The binder covers a largely helical surface of a PIN domain nuclease, where hydrophobic side chains lie among charged ones beside a short loop. The binder is a nanobody, and each chain is numbered sequentially, without an antibody numbering scheme. Nothing here was measured: all structures and binding effects are computational predictions.

Target sequence: MGAVKLLLDTCAFLWLATEPKRLSKAVTEALDDVTNERWLSDVTLWEISLKHSIGKLPLPEPPRDWIPKQTAFFDLQPLHIDAQAIFQSAELPNVHRDPFDRLLAAQAIGGAFRFLTIDEAFDDLGVDRLW

Starting nanobody: QVQLVESGGGLVQAGGSLRLSCAASGFTISGLDLWWYRQAPGKEREWVAAIVELAPLPWYADSVKGRFTISRDNAKNTVYLQMNSLKPEDTAVYYCNVTDSSDFFDIEEYWGQGTQVTVSA

A model of the two together, with the target as the first chain:
């Protein structure tokens, strides 16, 4: 395995884009390392868009305009949802019920990503967590 | 049984400060989305401050950024809005809102009755 593949969870992406001081030193150093790949999942796009559409996530502009600007600025590669991630998400241990988190965890495991999240609950799903 | 009660409103001179409180009963605010809205006479209700659990940090409307601070005390089951450097255009009824959006298919939200804030020139 060459360069480390980093996958942002939704909170980590939002903090990176709005208040990067909240990221840990370890996450900041991993993201700043030019040899690492930085990835953002379609699951995060979906979660942000849905929460914004019901009026419960205040963004400076609509997600369709805002997210691509952040992705371009931070050089984030898109991680698309595939069938294997979907199936695996339903097969994870029943210790975490949020379907967005389960799908992100499935993507992180299946793609051998280092998963950037503050949420220790992901440890029970078998991800390689960094915070 | 479920209730949000705002308090701390009143009359204040421009440049002054007020602290609004929103006490919840019948449910726990921990882990929920917390909002303050306001509605001035003849205008639509608008949000002014929030703590959103998807990315737990304060969010502010541009018109109040730097002057207002939202906070919570989970032990007292209470949400606060500290309002500093008040202006006459801040005059409004202020409403507390608590939303459980942990299940996107079953969003539950609760509103307080509102508290009047009047800022005199």
């Amino acid at each position: 395995m060459g360069a480390v593949k980093l996958l942002l969870d939704t909170c980590a992406f939002l903090w990176l884009a709005t208040e990067p001081k909240r990221l840990s030193k370890a996450v900041t150093e991993a993201l700043d390392d030019v040899t690492n790949e930085r990835w953002l999942s379609d699951v995060t796009l979906w979660e942000i868009s849905l929460k914004h559409s019901i009026g419960k996530l205040p963004l400076p502009e609509p997600p369709r305009d805002w997210i691509p600007k952040q992705t371009a600025f931070f050089d984030l590669q898109p991680l698309h949802i595939d069938a294997q991630a979907i199936f695996q998400s339903a097969e994870l241990p029943n210790v975490h019920r949020d379907p967005f988190d389960r799908l992100l965890a499935a993507q992180a495991i299946g793609g051998a990503f280092r998963f950037l999240t503050i949420d220790e609950a992901f440890d029970d799903l078998g991800v390689d967590r960094l915070w | 049984q479920v209730q949000l009660v705002e308090s701390g409103g009143g009359l204040v001179q421009a440049g002054g400060s007020l602290r609004l409180s929103c006490a919840a009963s019948g449910f726990t605010i921990s882990g929920l989305d917390l909002w303050w809205y306001r509605q001035a006479p003849g205008k639509e209700r608008e949000w002014v401050a929030a703590i959103v659990e998807l990315a737990p940090l304060p969010w502010y409307a541009d018109s109040v950024k730097g002057r207002f601070t939202i906070s919570r005390d989970n032990a007292k089951n209470t949400v606060y809005l500290q309002m500093n450097s008040l202006k006459p255009e801040d005059t409004a009824v202020y409403y507390c809102n608590v939303t459980d959006s942990s299940d996107f298919f079953d969003i539950e939200e609760y509103w307080g009755q509102g508290t009047q804030v009047t800022v005199s020139a």

At the outset, the binder's CDR2 loop lies against target residues including T10, L14 and E19, while CDR3 meets target L50, K51, I54 and K56. Binder W35, W47 and W59 gather around the target loop running from G55 to P58.

## Design 1: P56E

Modelled in complex with the target, the P56E variant appears to bind more strongly than the starting nanobody. The CDR2 proline only grazes target C11, W15 and R22, whereas glutamate makes a backbone hydrogen bond with R22. Next door, binder A55 gains contact with target C11 and a backbone hydrogen bond with W15, suggesting that the loop settles better without the proline ring. This becomes the current lead.

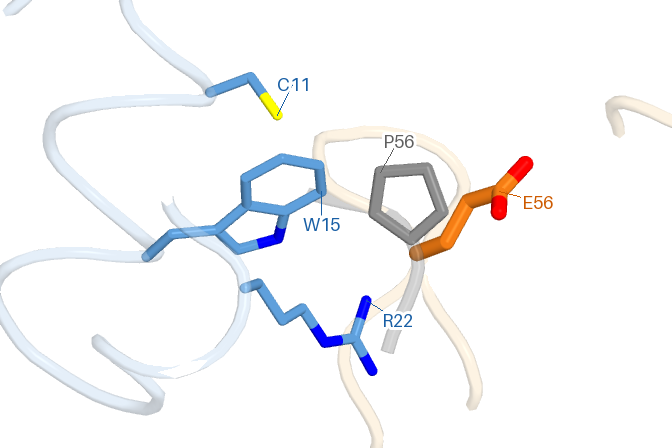
P56E near target C11, W15 and R22, with the old side chain gray, the new one orange and target residues blue. Throughout, dashed lines are the polar contacts of just the one model drawn; the discussion ignores those that don't recur across predictions.

## Design 2: A55V

A55V leaves the nanobody a much weaker predicted binder than the current lead. This CDR2 alanine nestles against target C11, L14 and W15, with backbone hydrogen bonds to W15 and R22. With valine, the binder cannot be placed reliably, perhaps because a branched side chain crowds this close approach.

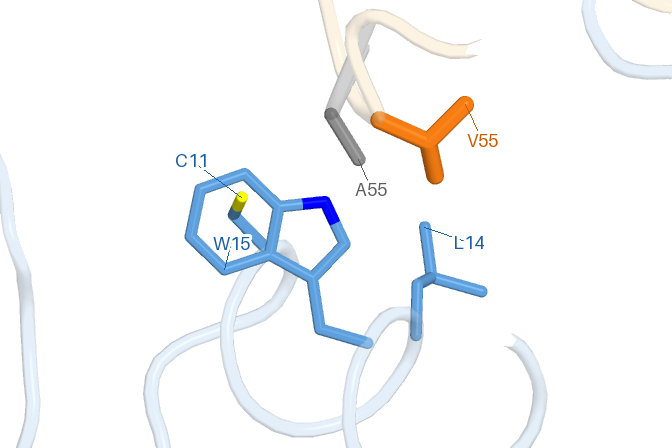
A55V beside target C11, L14 and W15.

## Design 3: W59F

The W59F variant is expected to bind about as well as the current lead. The smaller CDR2 ring keeps contact with target L57 and P58 but loses L59, while binder E53 gains a salt bridge to target K51. Phenylalanine seems sufficient to cover this loop, but the lead retains tryptophan.

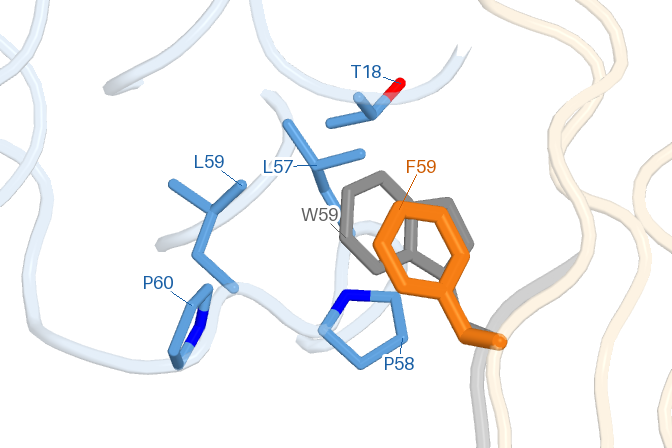
W59F with target T18, L57, P58, L59 and P60.

## Design 4: L54F

Compared with the current lead, L54F is predicted to reduce affinity sharply. The CDR2 leucine rests against target T10 and L14, and its replacement yields no trustworthy complex. Both side chains are hydrophobic, so the difficulty may be the ring's size and flat shape.

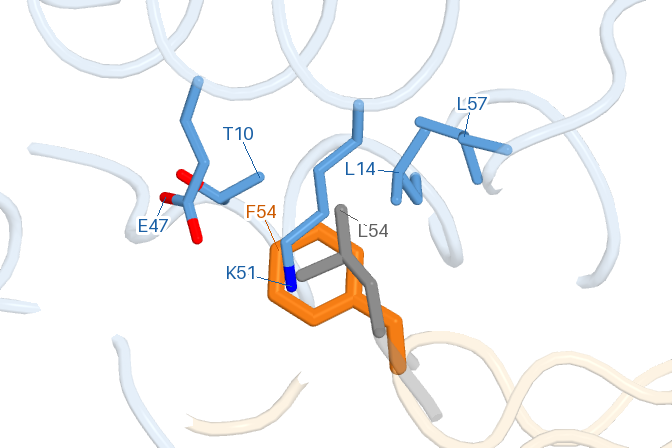
L54F among target T10, L14, E47, K51 and L57.

## Design 5: V52Q, L54T, A55F and W59L

Think of V52Q, L54T, A55F and W59L together as a large predicted downgrade to binding. In the lead, binder V52 and W59 cover target L57 and P58, while binder L54 and A55 meet the helix bearing target L14. Changing both parts of this CDR2 surface leaves the binding arrangement uncertain, and no single substitution can take the blame.

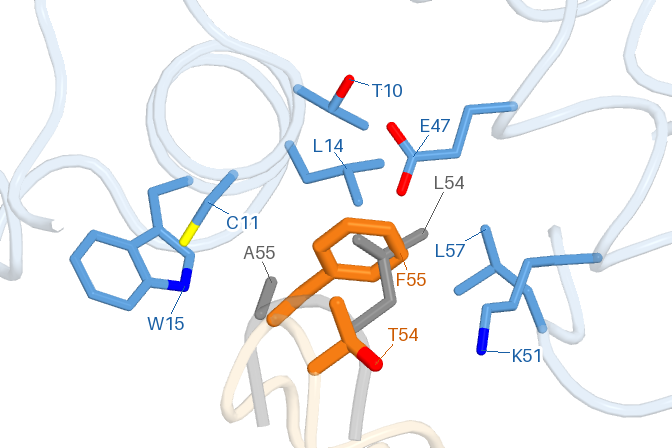
A55F and L54T near target T10, C11, L14, W15, E47, K51 and L57.

## Design 6: L57H

L57H leaves the binder's modelled hold much looser than the current lead's. The CDR2 leucine touches target L14, W15 and E19, whereas histidine lies against T18 and E19 and hydrogen bonds to the latter. Binder A55 also loses contact with target C11 and W15 and its backbone bond to R22. The new polar interaction apparently cannot repay the lost packing.

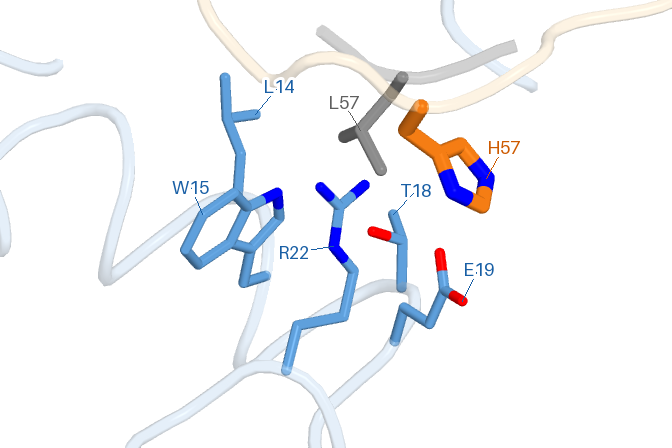
L57H with target L14, W15, T18, E19 and R22.

## Design 7: D33G, W35F, A55L and L57K

The variant combining D33G, W35F, A55L and L57K looks far weaker than the current lead when modelled with the target. In CDR1, glycine gives up a faint contact with target K56, and phenylalanine keeps K56 but loses G55 and P58. In CDR2, L55 lacks alanine's backbone hydrogen bonds, and K57 engages target E19 while leaving L14 and W15. Any of these losses could contribute.

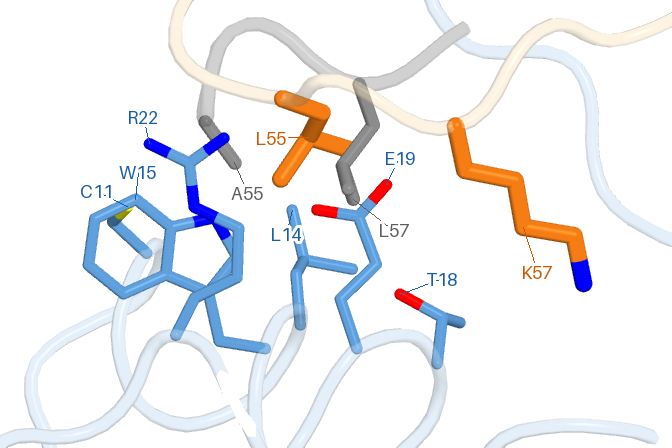
A55L and L57K beside target C11, L14, W15, T18, E19 and R22.

## Design 8: E53S, T99D, F104Y and E109Y

E53S, T99D, F104Y and E109Y make the nanobody a weaker predicted binder than the current lead. In CDR3, Y104 trades target I54 for K51 and F100, while D99 and Y109 only brush target K56, giving up close packing and a salt bridge respectively. Binder position 53 has no consistent partner before or after. Loosening around K56 is a plausible cause, though the substitutions are not separated.

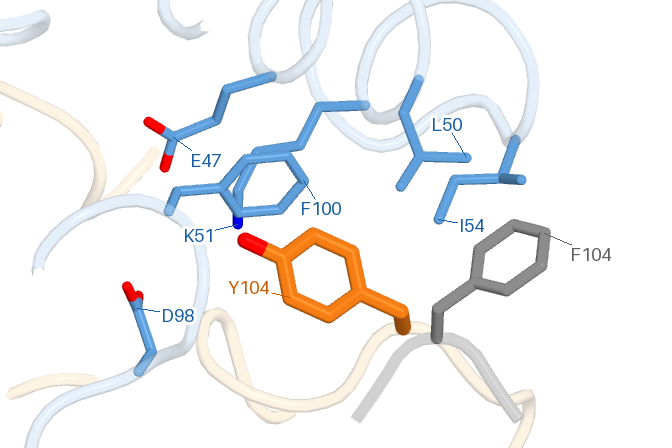
F104Y with target E47, L50, K51, I54, D98 and F100.

## Design 9: S101I

The S101I variant is expected to bind far more weakly than the current lead. This CDR3 serine hydrogen bonds to target K51 and touches K56. Isoleucine removes the hydroxyl and adds nonpolar bulk near these lysines, either of which may explain why no convincing bound structure emerges.

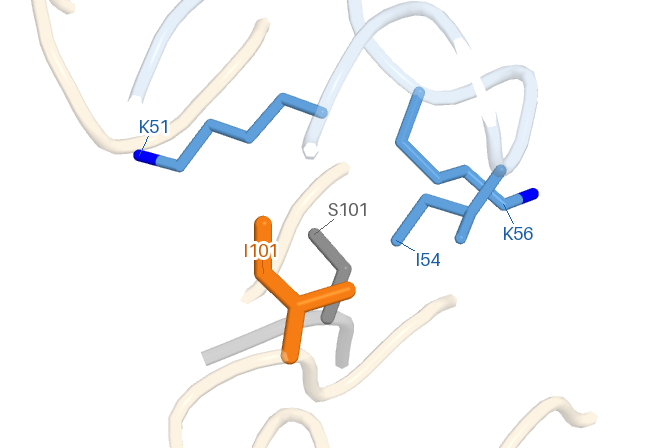
S101I near target K51, I54 and K56.

## Design 10: T99R

Relative to the current lead, T99R is predicted to reduce affinity. The CDR3 threonine sits against target K56, while arginine reaches the backbone of target G55 with a hydrogen bond. Binder E109 loses its salt bridge to K56, and binder S101 its bond to target K51. A long, positive side chain probably disturbs the interactions around these lysines.

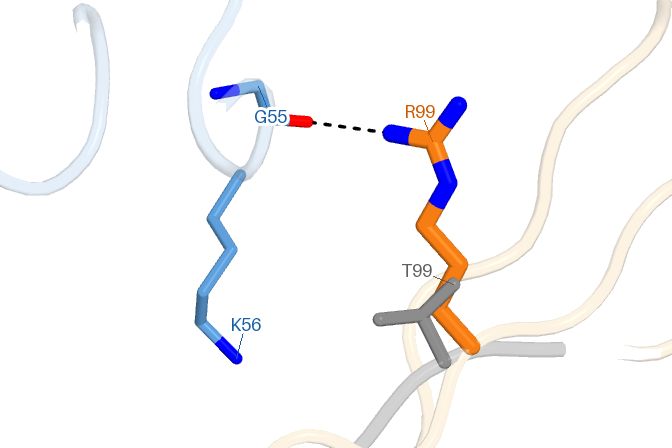
T99R beside target G55 and K56.

## Design 11: V52F

V52F amounts to a severe downgrade in computed binding. The lead's compact CDR2 valine fits against target L57 and P58, but the phenylalanine variant has no dependable placement. There may simply be too little room for a ring.

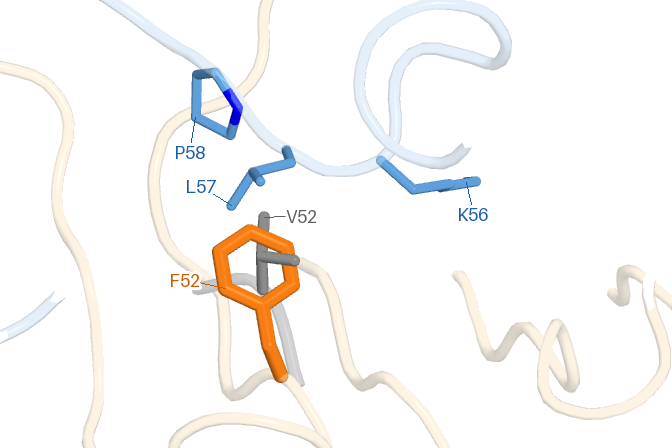
V52F with target K56, L57 and P58.

## Design 12: L54T

L54T alone leaves the predicted grip far looser than the current lead's. Threonine is shorter and more polar than leucine, and probably cannot replace its hydrophobic contact with target T10 and L14. The resulting complex is too uncertain to check that explanation.

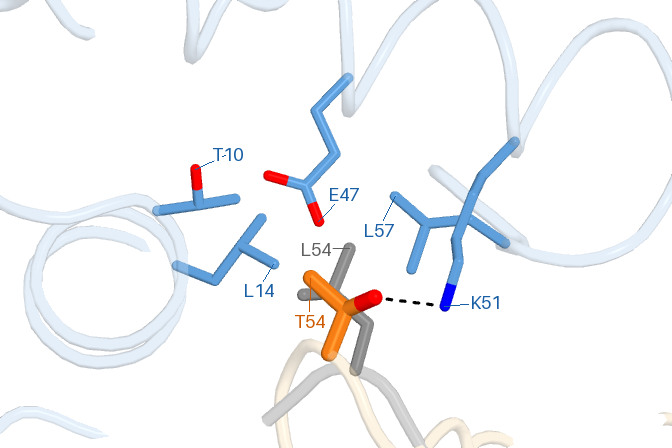
L54T among target T10, L14, E47, K51 and L57.

## Design 13: L54I

In the modelled complex, the L54I variant seems a weaker binder than the current lead. Isoleucine keeps target T10 and L14 and adds E47 and K51. However, binder A55 loses packing against target W15 and its backbone bond to R22, and binder L57 leaves target L14. Branching closer to the backbone may shift the loop, so even an isomer of leucine carries a cost.

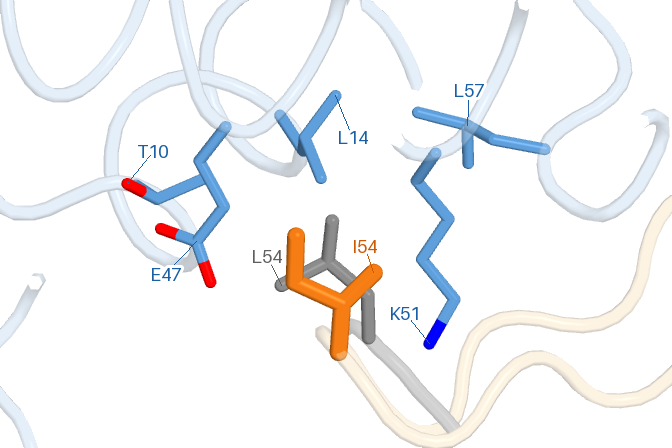
L54I near target T10, L14, E47, K51 and L57.

## Design 14: W35D

W35D leaves the nanobody with weaker predicted binding than the current lead. The CDR1 tryptophan spans target G55, K56 and P58, whereas aspartate forms a salt bridge with K56. Binder D33 and E53 gain bridges to target K51, but binder A55 loses contacts at target C11, W15 and R22. Added charge pairs appear to be a poor exchange for broad aromatic coverage.

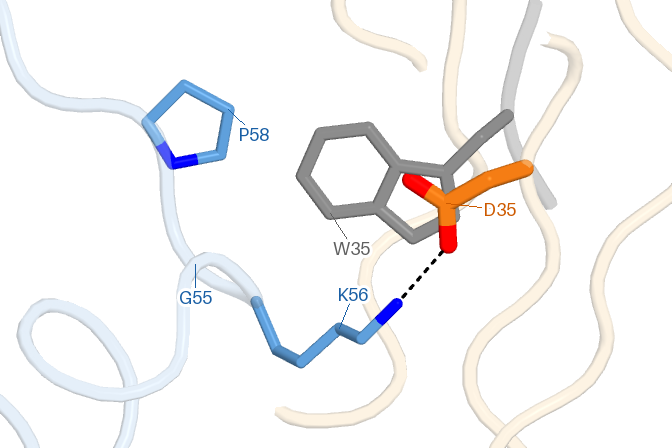
W35D beside target G55, K56 and P58.

## Design 15: W59F, S101T, F104Y and E108K

The variant with W59F, S101T, F104Y and E108K is expected to bind more strongly than the current lead. In CDR3, T101 keeps the hydrogen bond to target K51 and now touches I54 instead of K56. Binder Y104 retains target L50 and I54 and adds F100. Binder F59 still covers target L57 and P58, and position 108 has no lasting contact in either form.

Elsewhere, binder D33 gains a salt bridge to target K51, and binder Y37 and T99 hydrogen bond to target K56, although backbone bonds to target R22 disappear. W59F was neutral alone, and the other contributions cannot be separated. All four substitutions join P56E in the current lead.

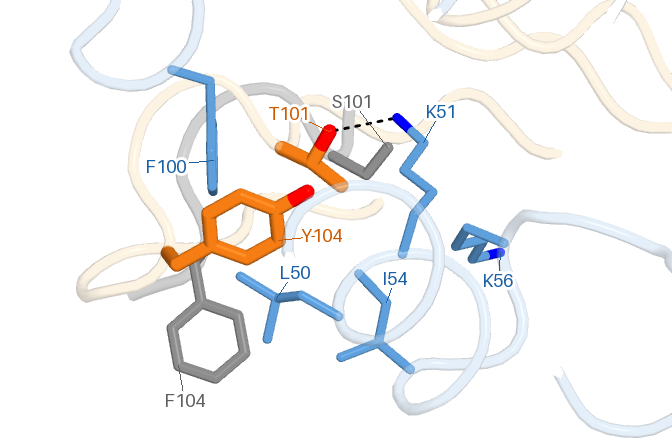
F104Y and S101T with target L50, K51, I54, K56 and F100.

## Design 16: P58I

Compared with this new lead, P58I in the binder's CDR2 is predicted to enhance affinity greatly. Proline only skims target R22, and isoleucine makes no persistent contact, so direct packing does not explain the gain. Removing proline may let neighboring residues reposition: binder A55 regains target W15, E56 recovers its backbone bond to target R22, and binder L57 trades target W15 and R22 for L14. The substitution is carried forward.

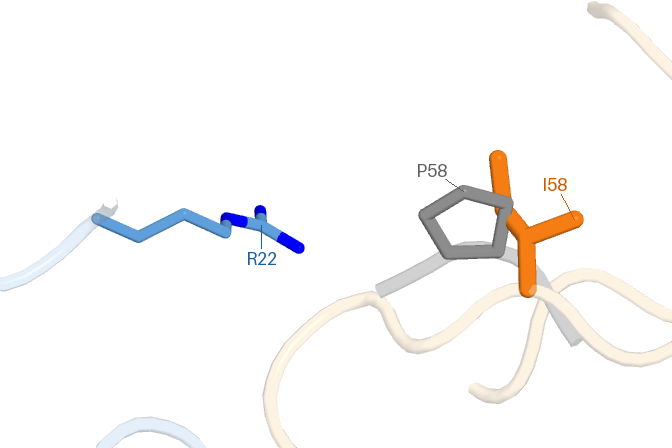
Binder P58I near target R22.

## Design 17: L57E

Think of L57E as a predicted downgrade from the current lead. The binder's leucine lies against target L14, while glutamate touches target W15 and hydrogen bonds to T18. It also brings negative charge close to target E19, so repulsion may compound the loss of hydrophobic contact. Leucine stays.

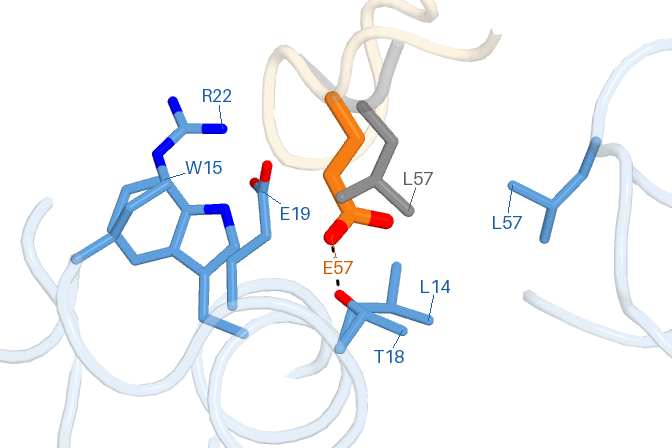
Binder L57E with target L14, W15, T18, E19, R22 and L57.

## Design 18: D33N

D33N leaves the computed hold much looser than the current lead's. The CDR1 aspartate forms a salt bridge with target K51, whereas asparagine merely grazes K56. Hydrogen bonds from binder Y37 to target K56 and from binder T101 to target K51 also vanish. Because the side chains are similar in size, the negative charge is probably what matters.

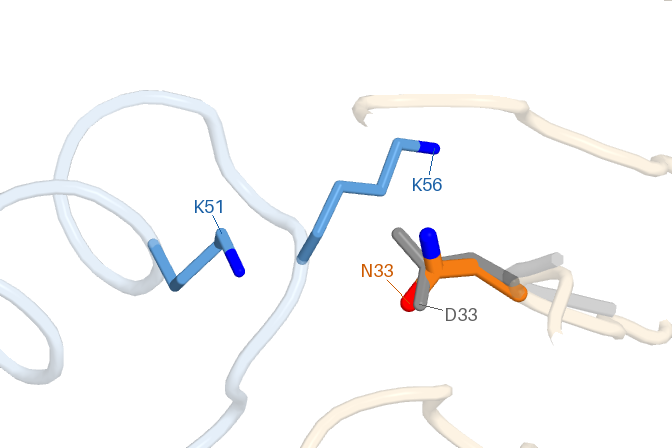
D33N beside target K51 and K56.

## What the predictions favor

The overall best is design 16, which carries P56E, P58I, W59F, S101T, F104Y and E108K and is predicted to bind far better than the starting nanobody.

Final sequence: QVQLVESGGGLVQAGGSLRLSCAASGFTISGLDLWWYRQAPGKEREWVAAIVELAELIFYADSVKGRFTISRDNAKNTVYLQMNSLKPEDTAVYYCNVTDTSDYFDIKEYWGQGTQVTVSA

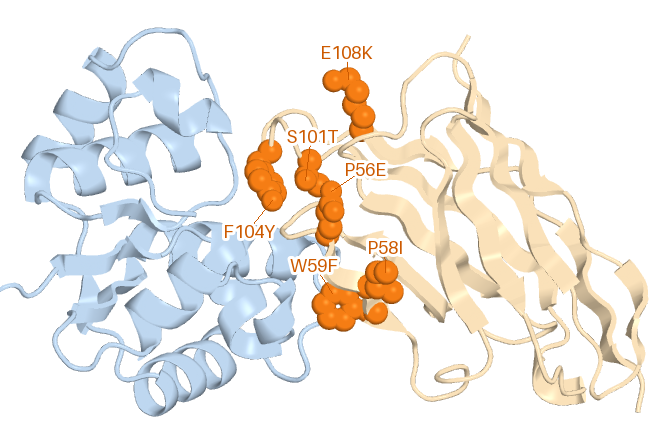
The whole final complex, with the target pale blue, the binder pale orange and side chains that differ from the start as orange spheres.

Against the target surface from T10 to R22, the predictions favor a closely fitted CDR2, with leucine at 54, a small alanine at 55 and hydrophobic leucine at 57. Glutamate at binder 56 and isoleucine at 58 are preferred to proline, possibly through their effect on loop shape. The target loop around P58 is best covered by compact binder V52 and the aromatic rings of W35, W47 and either phenylalanine or tryptophan at 59.

Around target K51 and K56, the favored binder supplies acidic and hydrogen-bonding partners: D33, E53 and T101 for K51, and Y37, N97, T99 and E109 for K56. Binder Y104 and I107 cover the neighboring hydrophobic patch around target I54.

The predictions argue against added bulk at binder 52 and 55, a different shape at 54, polar replacements at 57 and aspartate at 35. Near the target's lysines, they disfavor arginine at 99, isoleucine at 101 and loss of the negative charge at 33.